A tyrosine stood out from one helix of the target, a site-specific integrase from Vibrionaceae, beside a stretch of largely hydrophobic surface. Against that surface lay a helical minibinder of 69 residues. Every structure and outcome described here came from computation, and no affinity was measured.

Target sequence: LRENYDLVRIGQDLRHLLQLCIYLGGQRPYEVITLEWWNVDWEEKFICITKERSKNKKDHIVPLNGLAFEILQKQYELSGGGRYVFPNPKDAEEPMRTSSICRAVTRYRDAVGFDKFVPKDLRRTCKTLMGACRISKEVRDRIQNHALQDVSTRHYDRYDYFDDKLGGLETWSSKLKELIGYVP

Starting binder: MSAEERIIEEAAEEVEAVFSFEEAMLEIAMLQVKASDDSEEERRRKIERIREMYERLKRRFEELLRRLQ

Here is the predicted structure of the unmutated complex.
Amino acid sequence: LRENYDLVRIGQDLRHLLQLCIYLGGQRPYEVITLEWWNVDWEEKFICITKERSKNKKDHIVPLNGLAFEILQKQYELSGGGRYVFPNPKDAEEPMRTSSICRAVTRYRDAVGFDKFVPKDLRRTCKTLMGACRISKEVRDRIQNHALQDVSTRHYDRYDYFDDKLGGLETWSSKLKELIGYVP
Amino acid sequence: MSAEERIIEEAAEEVEAVFSFEEAMLEIAMLQVKASDDSEEERRRKIERIREMYERLKRRFEELLRRLQ
């Protein structure tokens, strides 16, 4: 029973991690896996991937659509008393190991015979599908924290396209339910 | 709650967790097929296979839960 509990917990954490990345428009799993609960703002409904963890070396604010908010609520029931949203089961002061993601995805894809994918392909998949539901390239790029094309003209913008990202992520949430045929 | 009921409930939770992870992986596969450059016929074939896998997983889940009761 205890052995099965540990296996169950790791599987749920991985599920929630991957779903969160997808529901938020294709976030980088290796950045999200390090998320701490203080990075989640429940009242204003966003997560912050801090500049120390972001490839762009800038805080990346990602608004929560309803699907992502629900996933975080479920994950809170599992790890809400600790530091990390996705903790290492052997050491709560460390995040889950990135190798756990790769191993689990590879093992499952091999078992079911689907094309092999990597975390970057997940982002490409999401970006393609968001484009297909008419989320603009500018909004998709900001949701995914892509570098701006012309850094010399970029201004400090506390606004950070929050409302635009939220609107896009709400559209994405509706499209996701249609694409995967999910019924709650 | 009796000790037997607690054991059964814990086993059911284990089965649900395993089902949840495999369900998520099938969702990812579905998204990848729908975003792919595959021909329409190849996409349809892969979608049908994914649906069949999901239905098998669902039936196995329901069967395991029934046996735990």
């Amino acid at each position: 029973l205890r052995e099965n509990y540990d296996l169950v917990r790791i599987g749920q954490d991985l599920r929630h991690l991957l779903q969160l990345c997808i529901y938020l428009g294709g976030q980088r799993p290796y950045e999200v896996i390090t998320l701490e609960w203080w990075n989640v703002d429940w009242e204003e409904k966003f997560i912050c991937i801090t500049k120390e963890r972001s490839k762009n070396k800038k805080d990346h604010i990602v608004p929560l659509n309803g699907l992502a908010f629900e996933i975080l609520q479920k994950q809170y029931e599992l790890s809400g008393g600790g530091r990390y949203v996705f903790p290492n089961p052997k050491d709560a002061e460390e995040p889950m190991r990135t190798s756990s993601i790769c191993r689990a995805v590879t093992r499952y894809r091999d078992a079911v015979g689907f094309d092999k994918f990597v975390p970057k392909d997940l982002r490409r998949t999401c970006k393609t599908l968001m484009g297909a539901c008419r989320i603009s390239k500018e909004v998709r790029d900001r949701i995914q924290n892509h570098a701006l094309q012309d850094v010399s003209t970029r201004h400090y913008d506390r606004y950070d396209y929050f409302d635009d990202k939220l609107g896009g992520l709400e559209t994405w949430s509706s499209k996701l339910k249609e694409l995967i045929g999910y019924v709650p | 709650m009796s000790a037997e009921e607690r054991i059964i409930e814990e086993a059911a939770e284990e089965v649900e967790a395993v089902f949840s992870f495999e369900e998520a992986m099938l969702e990812i596969a579905m998204l990848q097929v729908k975003a792919s450059d595959d021909s329409e016929e190849e996409r349809r074939r892969k979608i049908e296979r994914i649906r069949e896998m999901y239905e098998r997983l669902k039936r196995r889940f329901e069967e395991l839960l029934r046996r735990l009761q």

The binder's first helix made most of the initial contacts, running from the target's Asn4 and Val8, past that tyrosine, Tyr108, to Leu129 and Leu179. Its second helix touched the target around Phe114. This design served as the first running best.

## Mutant 1: E13R and A17G

E13R and A17G, when placed in the running best, shifted predicted binding favorably. In the first helix, Ala17 had rested on the target's Val8, whereas Gly17 only grazed Gly11 and Gln12. Arg13 dropped Glu13's faint contact with Val8, and binder Ile50 eased away from target Phe114. These contacts did not explain the gain. Both swaps were carried forward.

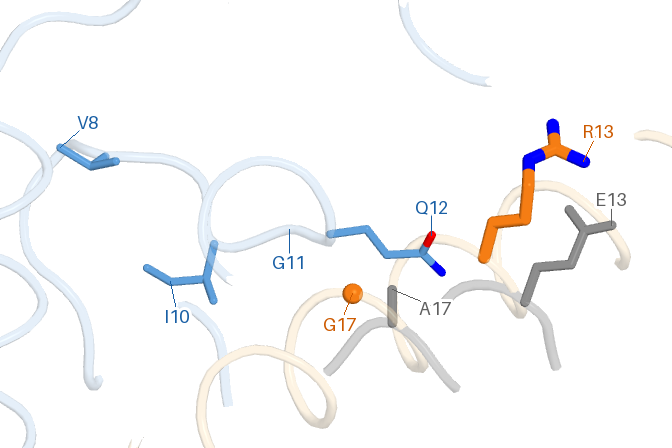
A17G and E13R near target Val8, Gly11 and Gln12, with old side chains in gray, new ones in orange and target residues in blue. The close-ups each come from a single predicted structure, whose polar contacts are dashed; the text counts only contacts that most of the models share.

## Mutant 2: M25W

The likely effect of M25W, as modelled, was weaker binding. Binder Met25 had nestled against target Val105 and Tyr108, but the mutant could not be placed reliably. A rigid indole was probably too bulky for a space that suited a flexible chain. Methionine stayed.

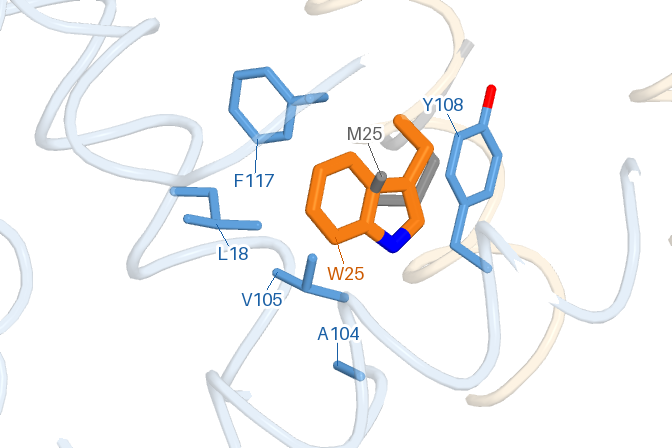
M25W beside target Val105, Tyr108 and Phe117.

## Mutant 3: E27Q, K46P and L64V

The mutant with E27Q, K46P and L64V was predicted to bind about as tightly as the running best. Gln27 preserved the glutamate's hydrogen bond to target Gln19 and its contact with Ile180, suggesting that the charge was dispensable. In the second helix, position 46 had no lasting contact before or after, and Val64 lost the leucine's contact with target Leu1. None of the swaps was kept.

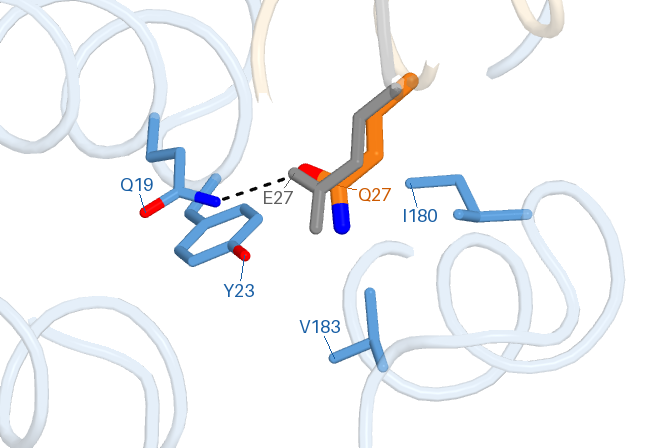
E27Q beside target Gln19, Tyr23 and Ile180.

## Mutant 4: V18T and E27L

For V18T with E27L, the computed binding call was a large loss, and no convincing pose emerged. Binder Val18 had lacked a steady partner, while Glu27 had hydrogen-bonded to target Gln19. Leucine, unlike glutamine, could not make that bond, a plausible cause, although the threonine may also have weakened the helix. Both swaps were dropped.

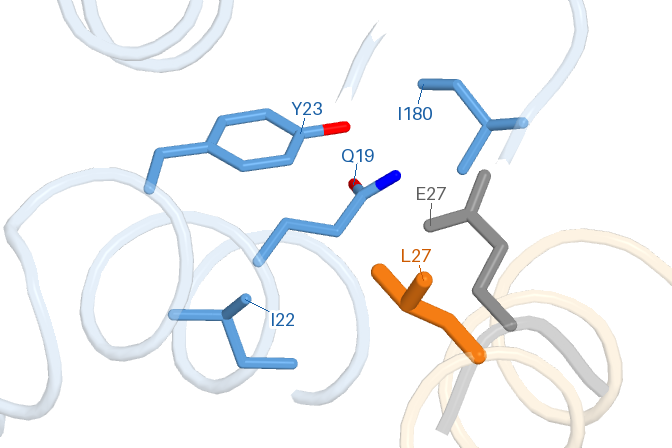
E27L among target Gln19, Ile22, Tyr23 and Ile180.

## Mutant 5: E23L, Q32A and I50A

In terms of predicted binding, E23L, Q32A and I50A were a long step backward. Binder Glu23 had formed a salt bridge with target Arg15, Gln32 had lain against Phe117 and Thr125, and Ile50 had brushed Phe114. The mutant's placement was uncertain, and the cost of losing a charge could not be separated from that of shortening two side chains. The running best stood.

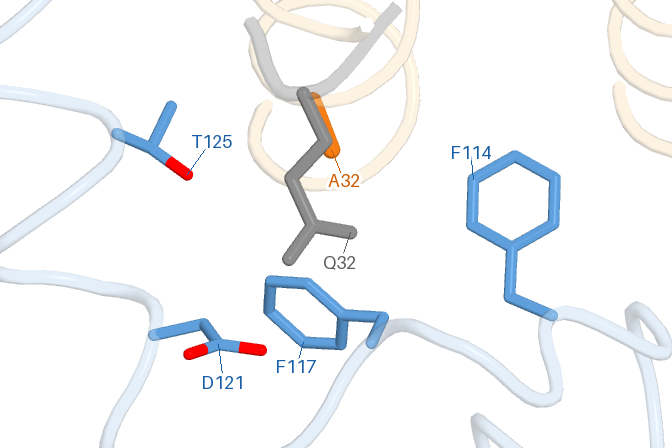
Q32A near target Phe117, Asp121 and Thr125.

## Mutant 6: A35Y

Next came A35Y. It hurt predicted binding badly. Late in the first helix, Ala35 had tucked its methyl group against target Thr125, Thr128 and Leu129. Tyrosine yielded no dependable pose, most likely because the helices approached too closely to admit a ring. Alanine was retained.

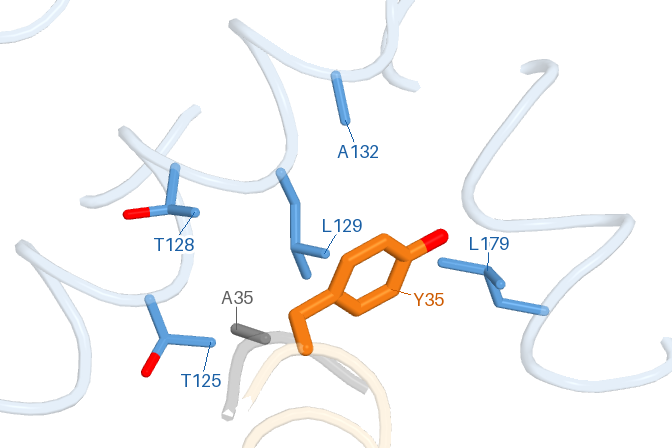
A35Y facing target Thr125, Thr128 and Leu129.

## Mutant 7: Q32R

Placing Q32R in the running best moved modelled binding in a favorable direction. Gln32 had touched target Phe117 and Thr125. Arginine kept the Phe117 contact and added a salt bridge to Asp115 and a hydrogen bond to the backbone of Lys116. Its long aliphatic stem and charged tip apparently suited a loop offering both an aromatic ring and an acid. The swap was adopted.

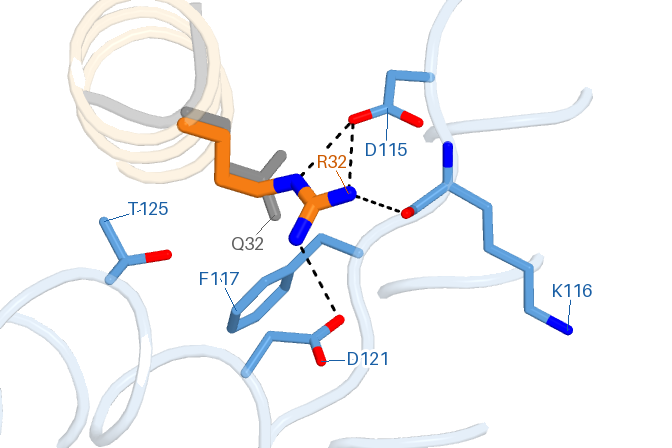
Q32R beside target Asp115, Lys116 and Phe117.

## Mutant 8: E10L and L31W

The expected effect of E10L with L31W was much weaker binding. Binder Glu10 had only skimmed target Tyr5, but Leu31 had sat in a pocket formed by target Ile22, Leu129, Leu176, Leu179 and Ile180. Overfilling that pocket seemed the likelier cause, though there was no trustworthy pose to check. Neither swap was kept.

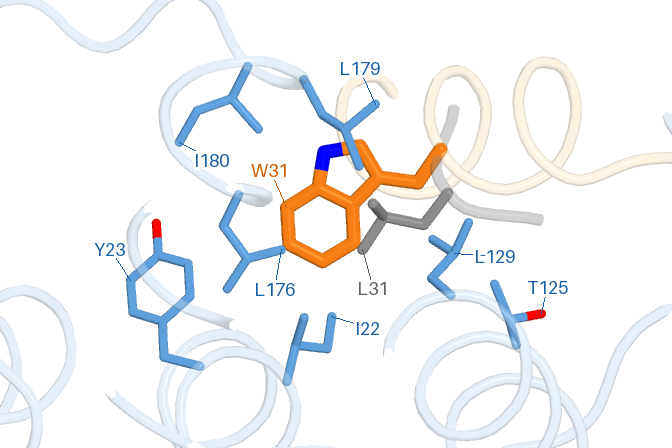
L31W among target Ile22, Leu129, Leu176 and Leu179.

## Mutant 9: E22Y, M30Y and L31W

The mutant carrying E22Y, M30Y and L31W was predicted to bind far less tightly than the running best. Binder Glu22 had leaned on target Tyr108, and Met30 had scarcely reached Leu179. Again a design with Trp31 lacked a reliable pose, which strengthened the suspicion of crowding without isolating it. The set was discarded.

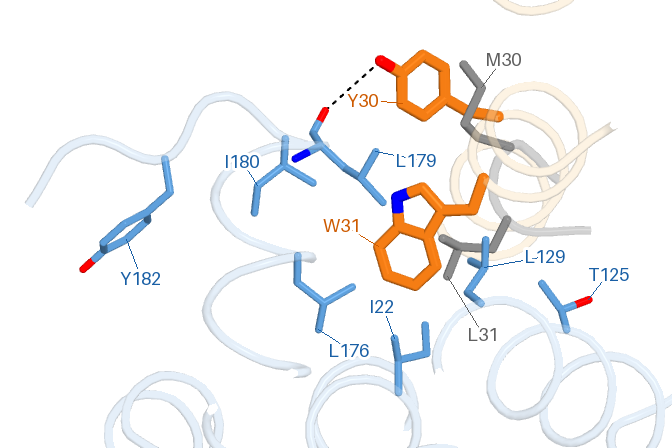
L31W and M30Y near target Ile22, Leu179, Ile180 and Tyr182.

## Mutant 10: E16L and M53F

The binding call for E16L with M53F was a heavy predicted loss. Binder Glu16 had made only glancing contact with target Gln12, while Met53, in the second helix, had lain over Val112 and Phe114. A stiff ring may have fitted there less well than a pliable chain, but with two swaps and an uncertain pose the cause remained open. Both were left behind.

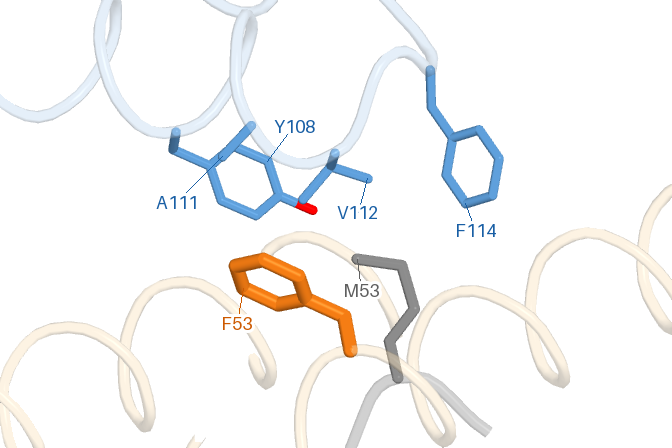
M53F beside target Ala111, Val112 and Phe114.

## Mutant 11: E22L, R32M and K34Y

For modelled binding, E22L, R32M and K34Y together were neither a gain nor a loss. Leu22 still met target Tyr108, and Tyr34 preserved the lysine's packing and backbone hydrogen bond with target Leu179. Met32 held on to Phe117 but gave up the arginine's polar bonds to the target loop. Binder Val18 and Phe21 gained contacts with Tyr108 and Leu18, respectively, so gains and losses may have cancelled. The running best was unchanged.

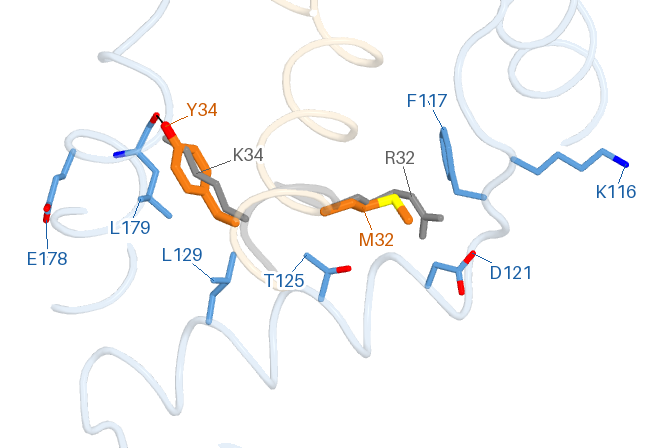
R32M and K34Y near target Phe117, Thr125, Leu129 and Leu179.

## Mutant 12: E9R and I28A

Then came E9R with I28A. The pair helped predicted binding. Position 9 had no steady target contact in either form. Ile28 had touched target Leu18, Ile22, Phe117 and Leu122, and alanine retained only Leu122. Yet binder Phe21 now reached Val105, Met25 reached Phe117, and Glu27 gained a hydrogen bond to target Tyr23. The smaller side chain may have let the helix settle more snugly. Both swaps were carried forward.

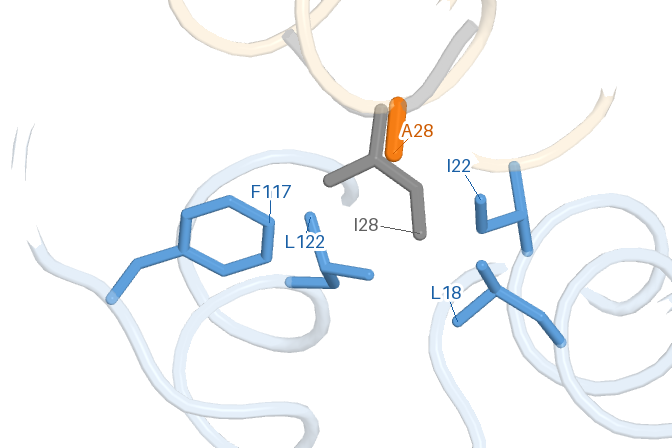
I28A among target Leu18, Ile22, Phe117 and Leu122.

## Mutant 13: V18I, E22L and M53R

V18I, E22L and M53R, introduced into the running best, shifted computed binding for the better. Ile18 reached target Tyr108, whereas valine had merely brushed Val8. Leu22 kept the Tyr108 contact and added Val112. Arg53 exchanged methionine's packing for a hydrogen bond to the backbone of target Gly113.

Elsewhere, binder Phe21 gained target Leu18 and Tyr108, Glu14 moved from Val8 to Leu7, and Ser20 and Glu23 lost their packing and salt bridge, respectively, with Arg15. Fuller hydrophobic cover of Tyr108 was a plausible benefit, but no single swap could be credited. All three were kept.

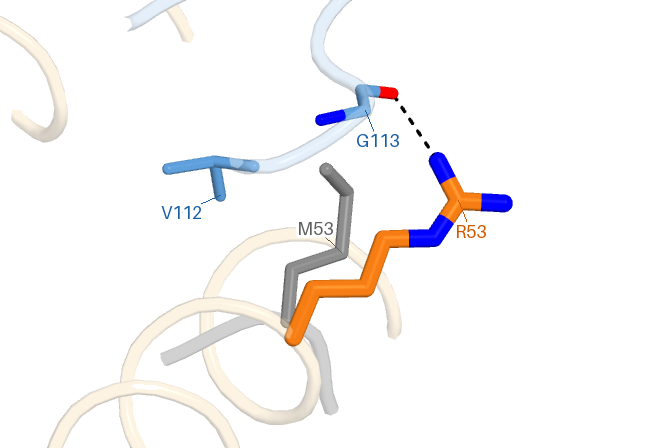
M53R near target Val112 and Gly113, with the old binder laid onto the new pose.

## Mutant 14: E14L and L31V

The predicted effect of E14L with L31V was far weaker binding, with no well-defined pose. Binder Glu14 had rested on target Leu7, and Leu31 had filled its hydrophobic pocket. Valine, shorter and less suited to a helix, may have underfilled the space that tryptophan seemed to crowd, although E14L could have contributed. The pair was dropped.

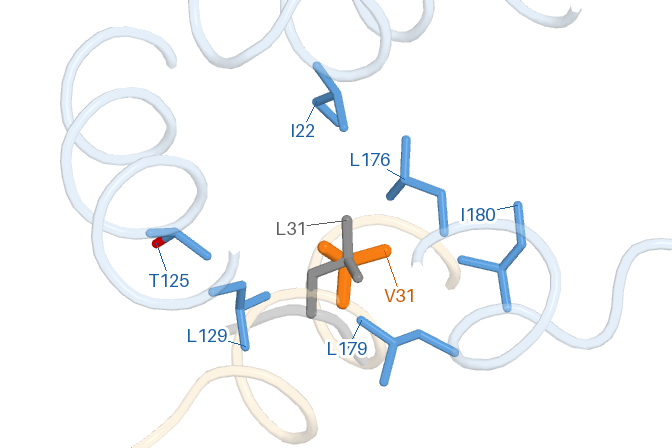
L31V among target Ile22, Leu129 and Leu176, with the mutant laid onto the earlier design's pose.

## Mutant 15: E10Y

The E10Y mutant was expected to bind about as tightly as the running best. Glu10 had no lasting partner by this stage, and tyrosine reached target Leu1. A contact at the exposed end of a chain probably offered little. Glutamate stayed.

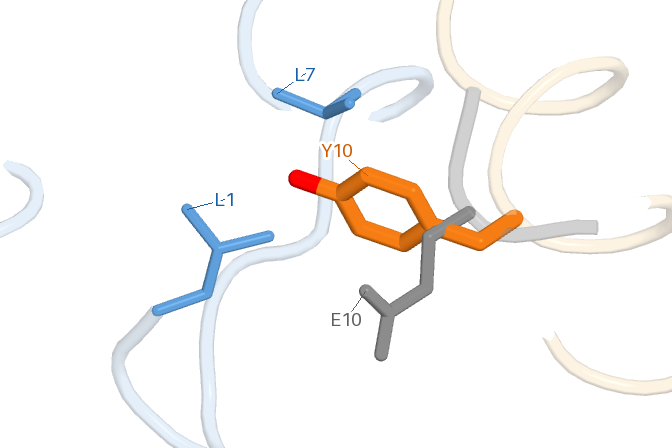
E10Y near target Leu1 and Leu7.

## Mutant 16: M25L, L26V and K34Y

The computed binding call for M25L, L26V and K34Y was a gain. Met25 had spread over target Val105, Arg109, Phe114 and Phe117, while leucine settled on Val105 and Tyr108. Val26 met target Val112, where Leu26 had only grazed Phe114. Tyr34 maintained the lysine's interactions with target Leu179 and added Leu129.

Binder Glu23 and Arg32 regained salt bridges to Arg15 and Asp115. In exchange, binder Leu22 left Tyr108, Ala29 left Phe114, and Arg32 lost its bond to the Lys116 backbone. The hydrophobic surfaces may have matched better overall, but the credit belonged to the set, which was adopted whole.

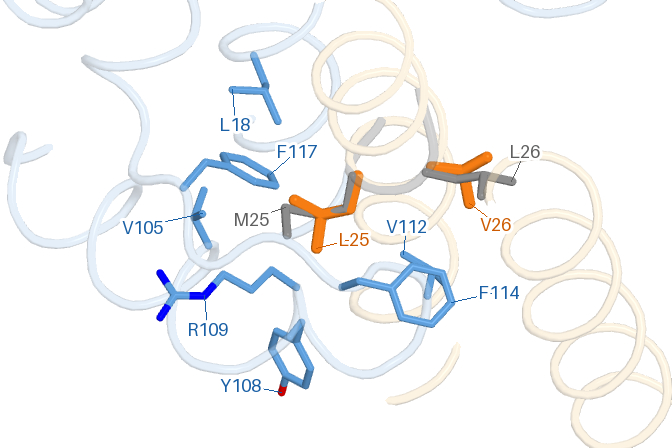
M25L and L26V beside target Val105, Tyr108, Val112 and Phe114.

## Mutant 17: S20A and R49A

In predicted binding, S20A with R49A was neither an advance nor a retreat. Ala20 sat against target Gly11 and Gln12, which serine had only skimmed, and Ala49 still touched Phe114 as arginine had. New contacts elsewhere, including a salt bridge from binder Arg13 to target Asp6, brought no evident benefit. Neither swap was kept.

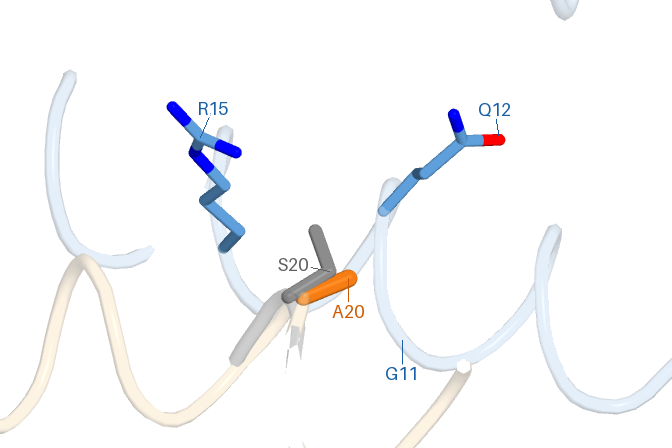
S20A beside target Gly11, Gln12 and Arg15.

## The final design

Mutant 16 was the overall best, with a confidently modelled interface and far better predicted binding than the start. It carried E9R, E13R, A17G, V18I, E22L, M25L, L26V, I28A, Q32R, K34Y and M53R.

Final binder: MSAEERIIREAAREVEGIFSFLEALVEAAMLRVYASDDSEEERRRKIERIRERYERLKRRFEELLRRLQ

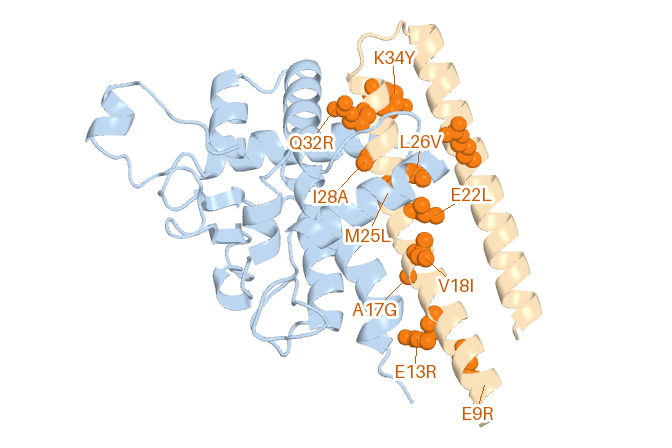
The whole final complex, with the target in pale blue, the binder in pale orange and side chains that differ from the start as orange spheres.

## What the target wanted

The predictions favored a closely fitted hydrophobic face on the binder's first helix. Ile18, Phe21 and Leu25 gathered around target Tyr108, with Val26 on nearby Val112. Leu31 filled the pocket between target Ile22, Leu129 and Leu176, with binder Tyr34 at its rim. Alanine suited binder positions 28 and 35, where room appeared limited.

Along the edges, the favored design matched polar groups: a hydrogen-bonding side chain at 27 for target Gln19 and Tyr23, an acid at 23 for Arg15, and arginines at 32 and 53 for Asp115 and the Gly113 backbone. Of all the gains, only Q32R was shown by a swap made alone.

The predictions argued against tryptophan at binder position 25 and tyrosine at 35. Less directly, since other swaps came with them, they also disfavored a larger or smaller residue at 31, phenylalanine at 53, and leucine in place of the polar side chains at 23 and 27.